User: The target is a DUF4265 domain-containing protein from Actinomycetes: MGLTKIRFHLEVDEDGWPPAESEGLWAEPLGDGRFRVDNTPWFVRGISAEDTVKAAPGADGVLWFMETLERSGHQTIRVIPRTDGPLNGDQQLVLDAFAPLGVAGEGFSQALRIVALDIDRDADLAAVKKLCIDGEADGRWHYEEGSVTSEWLAI

The starting binder is a nanobody: DVQLVESGGGLVQAGGSLRLSCAASGFTVGKSPVYWGRQAPGKGREWVSDIFYHLNEKYYASSVKGRFTISRDNAKNTLYLQMNNLKPEDTALYYCVKEVYEDGEISLVWGQGTQVTVSS

Modelled complex:
């Protein structure tokens, strides 16, 4: 077994968002308290797949995130399809829209309808970002930038 | 400690109305991911409606849109489903579900449900 879970604290706002005080991500141990993140966060900000992080056991024996050691260059984008728009809240249609750009993702939650997208280093960032923006403008979805690079921001 | 208690079901003629309640305890309904679902006899569970608390948007399954209205009373910590123009195909056990997120996983807390039977 090569993967372990690292917990990340979440800052829950006055309105209860996000709806959890922590999120667990799978990660590959690299030794000396270092881990490579193996999946894409639903809530955590500033973390992307393949990032190298430092984590240590807390008093509860659970591995807790301490800091990011190295960014992978992946973007984390989260998308929520609108029920009053062309996609009718369908998370699979979000995945279908991004698949031609080589972007992988996973749908999460019936109640939240989040789709987390992992945009790797080799992706056409301009095309991906244009799709995000166009879909928000034409009512397909809301989207947020969970963790993005300077290159993404400059587009 | 999280509990959901549904009420307001019953027998009603087609075209009639019912108002369902889901009283929550152990959490704040207006700050939590809760939805109405139903299960008709011999069928799988079907999501019906929710209020996405983060954006305060109301969502409905296509089969009930225009006939059902979801609402929330934060002071009573209660979610409501006003069901109008009921049809026999709306016959089902109606229940609330809370999603609980831990370690990147979802677990579900269910209410017992309240039976709605629509006769023609």
């Amino acid at each position: 077994m090569g993967l372990t879970k690292i917990r990340f604290h979440l800052e829950v706002d006055e309105d209860g968002w996000p709806p959890a005080e922590s999120e667990g991500l799978w990660a590959e141990p690299l030794g000396d308290g270092r881990f490579r993140v193996d999946n894409t966060p639903w809530f955590v900000r500033g973390i992307s797949a393949e990032d190298t992080v430092k984590a240590a056991p807390g008093a509860d024996g659970v591995l807790w995130f301490m800091e990011t050691l190295e960014r992978s260059g992946h973007q984390t984008i989260r998308v929520i399809p609108r029920t009053d728009g062309p996609l009718n809240g369908d998370q699979q249609l979000v995945l279908d829209a991004f698949a031609p750009l080589g972007v992988a993702g996973e749908g999460f939650s019936q109640a939240l309808r989040i789709v987390a997208l992992d945009i790797d280093r080799d992706a056409d960032l301009a095309a991906v970002k244009k799709l995000c923006i166009d879909g928000e403008a034409d009512g397909r979805w809301h989207y947020e930038e969970g963790s993005v690079t300077s290159e993404w921001l400059a587009i | 400690d999280v509990q959901l208690v549904e009420s307001g079901g019953g027998l009603v003629q087609a075209g009639g109305s019912l108002r369902l309640s889901c009283a929550a305890s152990g959490f704040t309904v207006g700050k939590s991911p809760v939805y109405w679902g139903r299960q008709a006899p011999g069928k799988g569970r079907e999501w019906v409606s929710d209020i996405f608390y983060h954006l305060n948007e109301k969502y409905y399954a296509s089969s009930v849109k225009g006939r059902f209205t979801i609402s929330r009373d934060n002071a009573k910590n209660t979610l409501y489903l006003q069901m109008n123009n009921l049809k026999p195909e709306d016959t089902a056990l109606y229940y609330c579900v809370k999603e609980v997120y831990e370690d990147g996983e979802i677990s579900l807390v269910w209410g017992q449900g309240t039976q709605v039977t629509v006769s023609s």

Where do they meet?

Expert: The site spans target strands and loops, including Glu14 to Ala20 and Ser109 to Arg113. It mixes hydrophobic side chains, such as Trp17, Trp42 and Phe108, with basic ones, such as Lys5, Arg7 and Arg113. All three binder CDRs take part. Numbering is sequential along each chain, without an antibody scheme. The structures and their binding effects are all computed rather than measured. Each trial alters the parent, meaning the best design so far.

User: Would Y53L with E102Y strengthen the binder's grip?

Expert: No, the predicted grip weakens greatly. The binder's Tyr53, in CDR2, hydrogen-bonds to the target's Gly16 backbone and rests against Trp17 and Pro19, while Glu102, in CDR3, has no lasting contact. The variant cannot be placed reliably, so its contacts are unknown and blame cannot be divided.

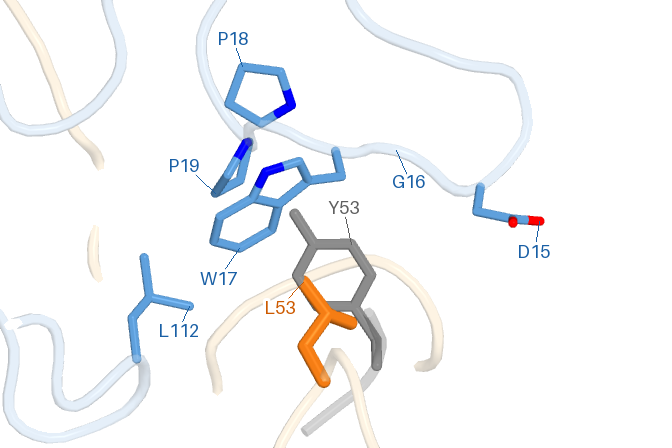
Y53L near target Gly16, Trp17 and Pro19, with the old side chain gray, the new one orange and target residues blue. Each close-up shows one of several predicted models, with close polar atoms joined by dashes; the description keeps to bonds found in a majority of the models.

User: What's the likely effect of Y53L alone?

Expert: Likely a large loss in binding, again without a dependable structure. This change is therefore harmful by itself. Leucine is hydrophobic but lacks tyrosine's ring and hydroxyl, which presumably suit this loop's exposed backbone and cyclic side chains.

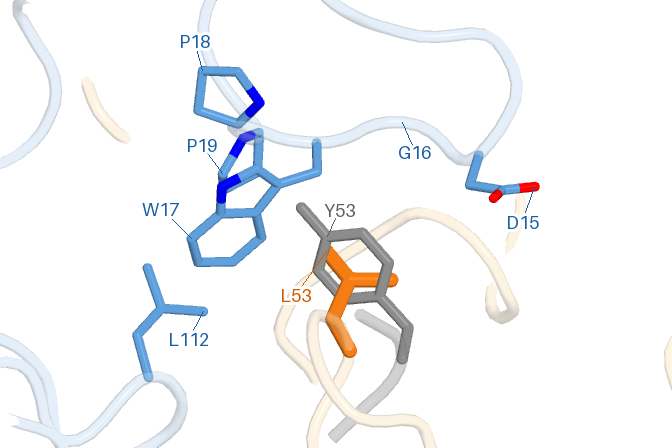
Y53L beside target residues Asp15 to Pro19 and Leu112.

User: What do Y59F and E105N do to affinity?

Expert: They reduce predicted affinity. In CDR2, Phe59 keeps tyrosine's packing against target Thr83 and Arg113. In CDR3, neutral Asn105 only grazes target Lys5, where glutamate forms a salt bridge. That lost pairing is a plausible cause, though not isolated, and a new hydrogen bond from binder Lys65 to target Asn88 does not compensate.

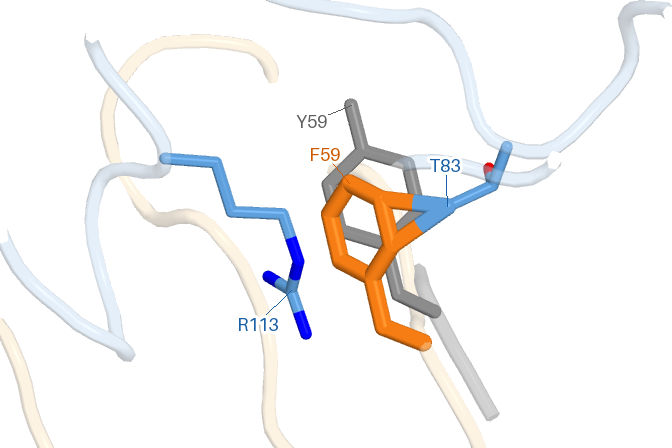
Y59F beside target Thr83 and Arg113.

User: For binding, is L55W with E99N an upgrade or a downgrade?

Expert: A large predicted downgrade, with no trustworthy placement. The parent's Leu55 lies against target His142, and its Glu99, in CDR3, hydrogen-bonds to target Ser109 and the backbone of Gln110 and Ala111. Shorter, uncharged asparagine may fail to hold that network, or tryptophan may be too bulky.

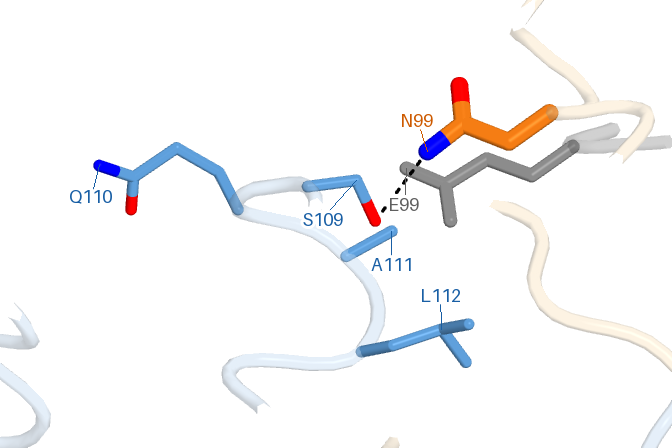
E99N beside target residues Ser109 to Leu112.

User: Do H54I and Y101D damage the interface?

Expert: Yes, binding likely suffers badly. Binder His54 leans on target Trp17, while binder Tyr101 sits among Pro19, Phe43, Phe108 and Leu112 and hydrogen-bonds to Ser109. The variant's arrangement is uncertain. A small, charged aspartate probably suits that hydrophobic patch poorly, though Ile54 may contribute.

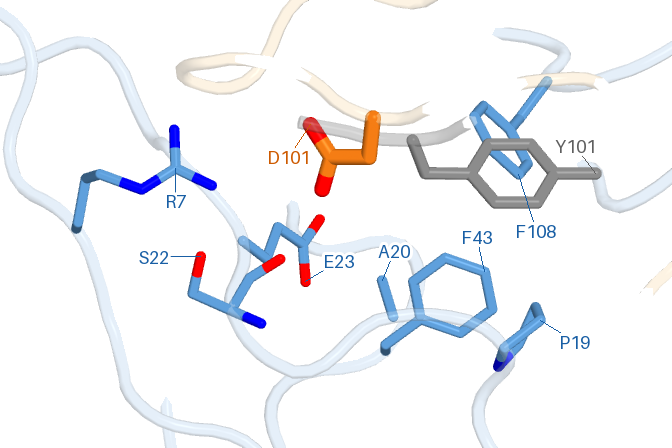
Y101D with target Pro19, Phe43 and Phe108.

User: Would K58N strengthen the grip?

Expert: No, it weakens the modelled grip. Lys58, in CDR2, only brushes target Thr83, and the variant has no reliable structure, so the contacts don't explain this. The starting design remains the parent.

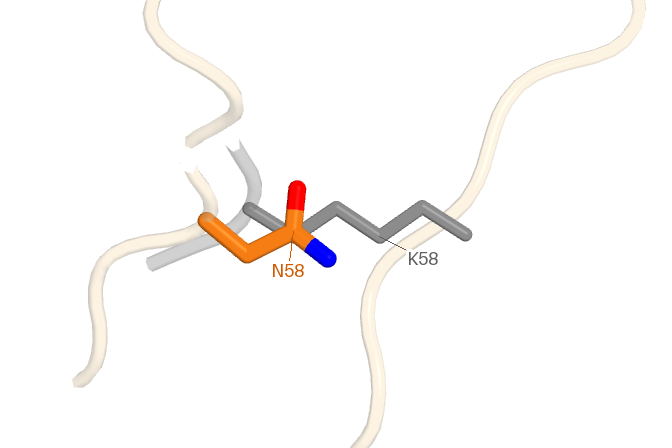
K58N, with no target residue close enough to draw.

User: What's the likely effect of G104H?

Expert: Likely a gain in binding. Gly104, in CDR3, hardly reaches the target. Histidine packs against target Asn39 and Trp42, hydrogen-bonds to Trp42 and Glu106, and pairs its backbone with that of Gly24. A ring with polar nitrogens seems to suit this partly aromatic, partly polar spot. Nearby, binder Asp103 gains a salt bridge to target Lys5 but loses packing against Arg7. G104H is carried forward.

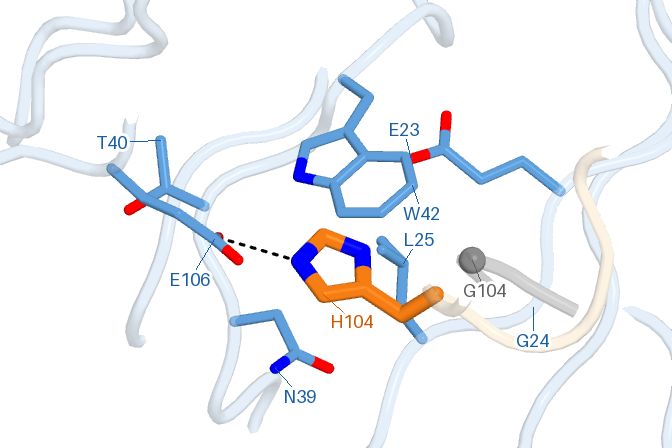
G104H with target Gly24, Asn39, Trp42 and Glu106.

User: What do Y35E and D50N do to affinity?

Expert: They sharply reduce expected affinity. In CDR1, Glu35 still meets target Gln110, as tyrosine does. In CDR2, Asp50's salt bridge to target Arg113 gives way to packing and a hydrogen bond between Asn50 and target Ala111. Removing a paired charge while adding an apparently unpaired one could explain the loss.

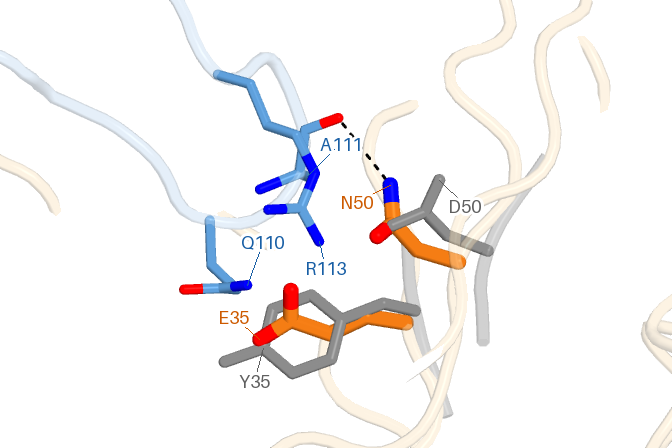
D50N and Y35E with target Gln110, Ala111 and Arg113.

User: Is L55N with H104V an upgrade or a downgrade?

Expert: A downgrade in predicted binding. Asn55 loses leucine's contact with target His142. Val104 packs against target Lys5, Gly24, Leu25 and Trp26, but makes none of histidine's hydrogen bonds. Binder Phe52 also comes away from target Trp17 and Ile80, despite some new packing elsewhere. Either change could be responsible, and neither is kept.

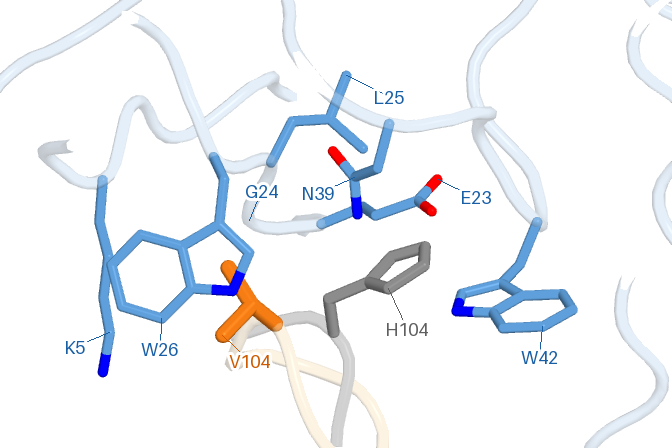
H104V with target Lys5, Gly24, Leu25, Trp26 and Trp42.

User: Do L55F and K58I damage the interface?

Expert: No, they likely benefit binding, and both join the parent. Phe55 keeps the contact with target His142 and also reaches Ile80. Ile58 just skims target Thr83, where this parent's lysine has no steady contact. The ring's broader hydrophobic surface is a reasonable explanation, but its share is not isolated.

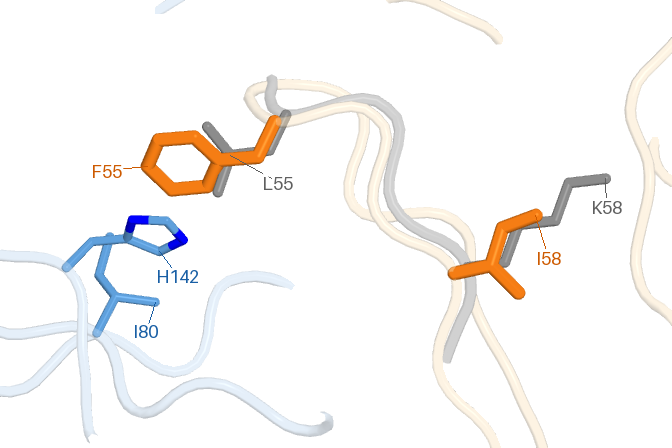
L55F and K58I with target Ile80 and His142.

User: Would E105D strengthen the grip?

Expert: No, predicted binding stays roughly where it is. In this parent, Glu105 only grazes target Trp42, and aspartate does likewise. Shortening a side chain with so little contact, while preserving its charge, seems to matter little. Glu105 stays.

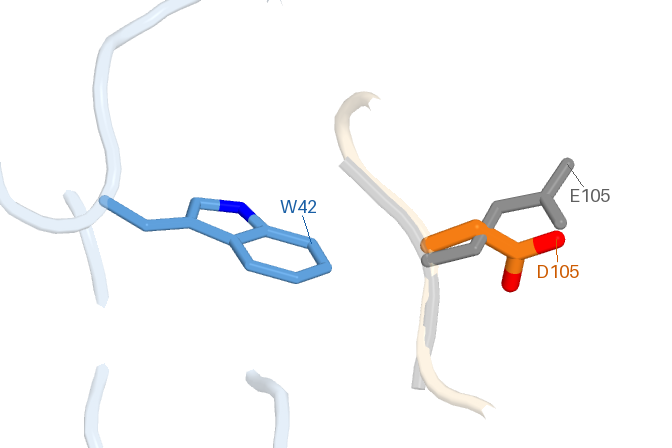
E105D beside target Trp42.

User: What's the likely effect of P33W with Y101F?

Expert: Likely a large loss in binding, with no convincing bound arrangement. Pro33, in CDR1, fits against target Pro19 and Leu112. Binder Tyr101 touches both, along with Phe43, and hydrogen-bonds to Ser109. Tryptophan may crowd this shared space, while phenylalanine gives up the hydroxyl. The trial cannot separate those effects.

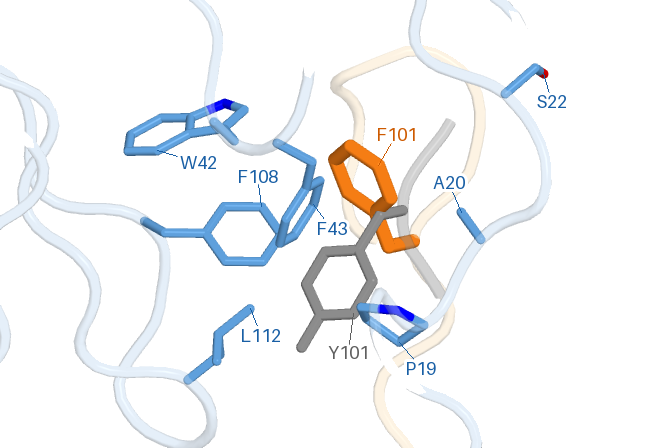
Y101F with target Pro19, Phe43, Phe108 and Leu112.

User: What do Y35T and H54K do to affinity?

Expert: They raise computed affinity, and both are kept. The contacts don't readily say why. Thr35 withdraws from target Gln110 and Ala111, against which tyrosine packs, and Lys54 rests on target Trp17 just as histidine does. Elsewhere, binder Glu57 gains packing against target His142, while binder Tyr101 loses its hydrogen bond to Ser109.

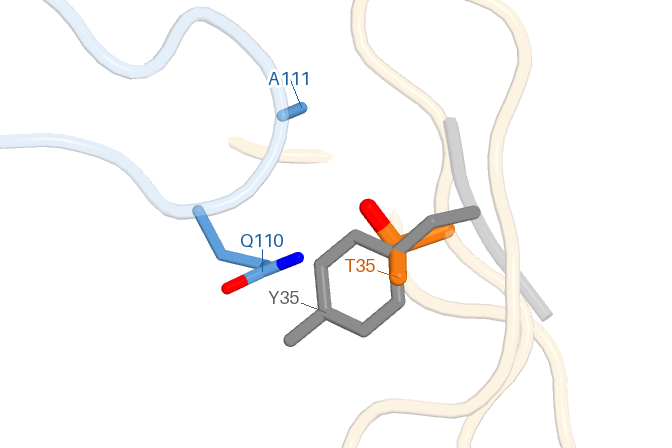
Y35T beside target Gln110 and Ala111.

User: Is V34I an upgrade or a downgrade?

Expert: Neither; it is a sideways move in predicted binding. Either residue at this CDR1 position scarcely meets target Ala111, so the extra carbon apparently adds nothing. Binder Tyr59 loses its packing against target Thr83 without evident cost. The parent keeps Val34.

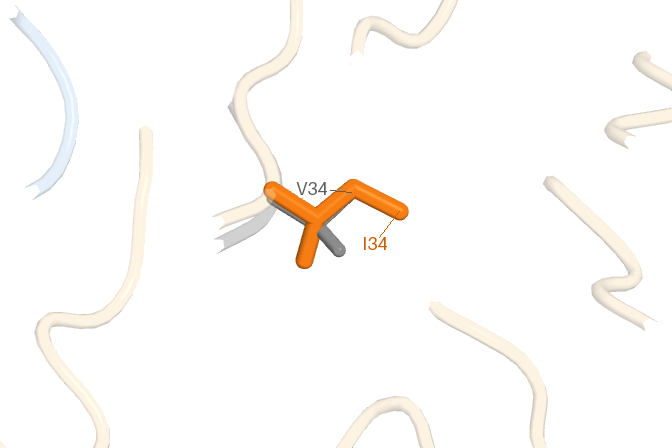
V34I, with no target residue near enough to show.

User: Do F52N and E57L damage the interface?

Expert: No, binding likely benefits, and both CDR2 changes are kept. Phe52 packs against target Trp17, Ile80 and Leu112, whereas Asn52 keeps only Leu112 but hydrogen-bonds to its backbone. Glu57 has a salt bridge to target Arg82 and a hydrogen bond to His142, yet sits near the negative Asp84. Leu57 simply packs against Arg82. Binder Tyr53 and Tyr101 also gain contact with target Leu112 and Trp42, respectively. The backbone bond and relief of charge repulsion may together outweigh what is lost.

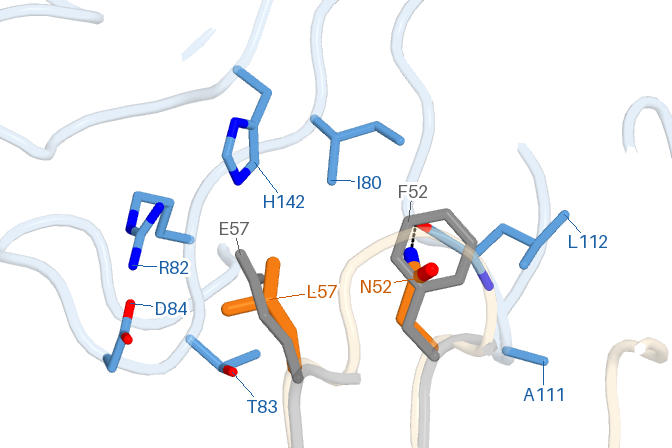
E57L and F52N with target Ile80, Arg82, Asp84, Leu112 and His142.

User: Would Y53D with Y59D strengthen the grip?

Expert: No, the predicted grip is far weaker. Asp59 adds a salt bridge to target Arg113, against which tyrosine only packs, and touches Thr83. But Asp53 loses all of tyrosine's contacts with target Gly16, Trp17 and Leu112, and binder Pro33 leaves target Pro19. Given Y53L, losing Tyr53 is the likelier cause, though Asp59 is untested alone.

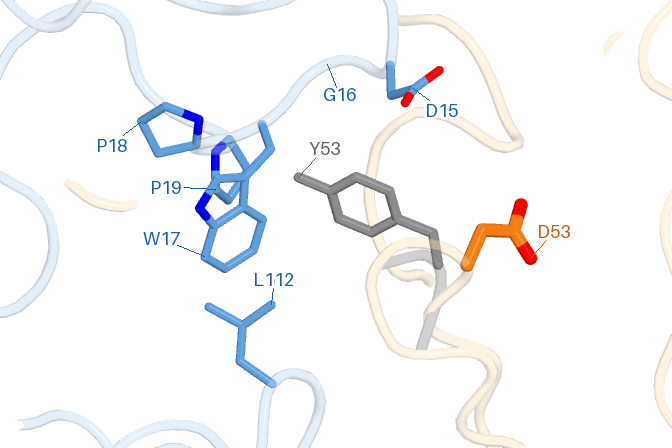
Y53D with target Gly16, Trp17, Pro19 and Leu112.

User: Which design is best overall?

Expert: The one carrying Y35T, F52N, H54K, L55F, E57L, K58I and G104H. It is predicted to bind far better than the start, with a confidently modelled interface.

Its sequence is: DVQLVESGGGLVQAGGSLRLSCAASGFTVGKSPVTWGRQAPGKGREWVSDINYKFNLIYYASSVKGRFTISRDNAKNTLYLQMNNLKPEDTALYYCVKEVYEDHEISLVWGQGTQVTVSS

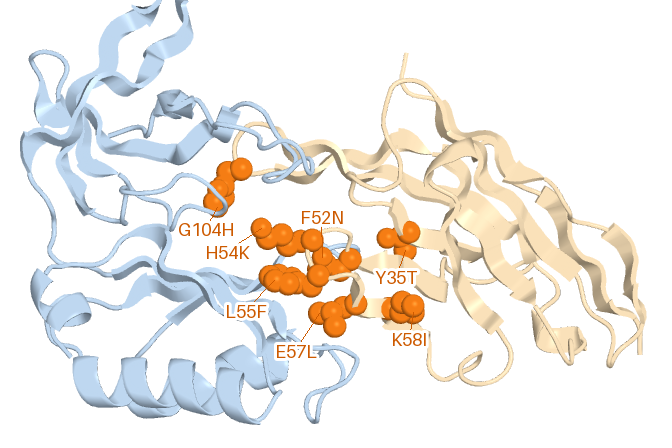
The whole final complex, with the target pale blue, the binder pale orange and side chains that differ from the start as orange spheres.

User: What does this target want from a binder?

Expert: The predictions favor rings that both pack and hydrogen-bond: binder Tyr53 at the target's Gly16 and Trp17, Tyr101 in the patch around Phe43 and Phe108, and His104 beside Trp42 and Glu106. G104H is the only gain traced to a single change.

They also favor acidic binder residues with partners: Glu99 at the target's Ser109 to Ala111, Asp103 at Lys5 and Arg7, and Asp50, which pairs with Arg113 initially and Gln110 in the best design. Hydrophobic residues at binder positions 55, 57 and 58 are favored, as are Thr35, Lys54 and a backbone-binding Asn52, though each is supported only as part of a pair.

The predictions argue against leucine at binder position 53 and asparagine at 58. Paired changes also suggest avoiding acids at 35, 53 and 101, bulk in place of Pro33, and neutralizing Asp50 or Glu99.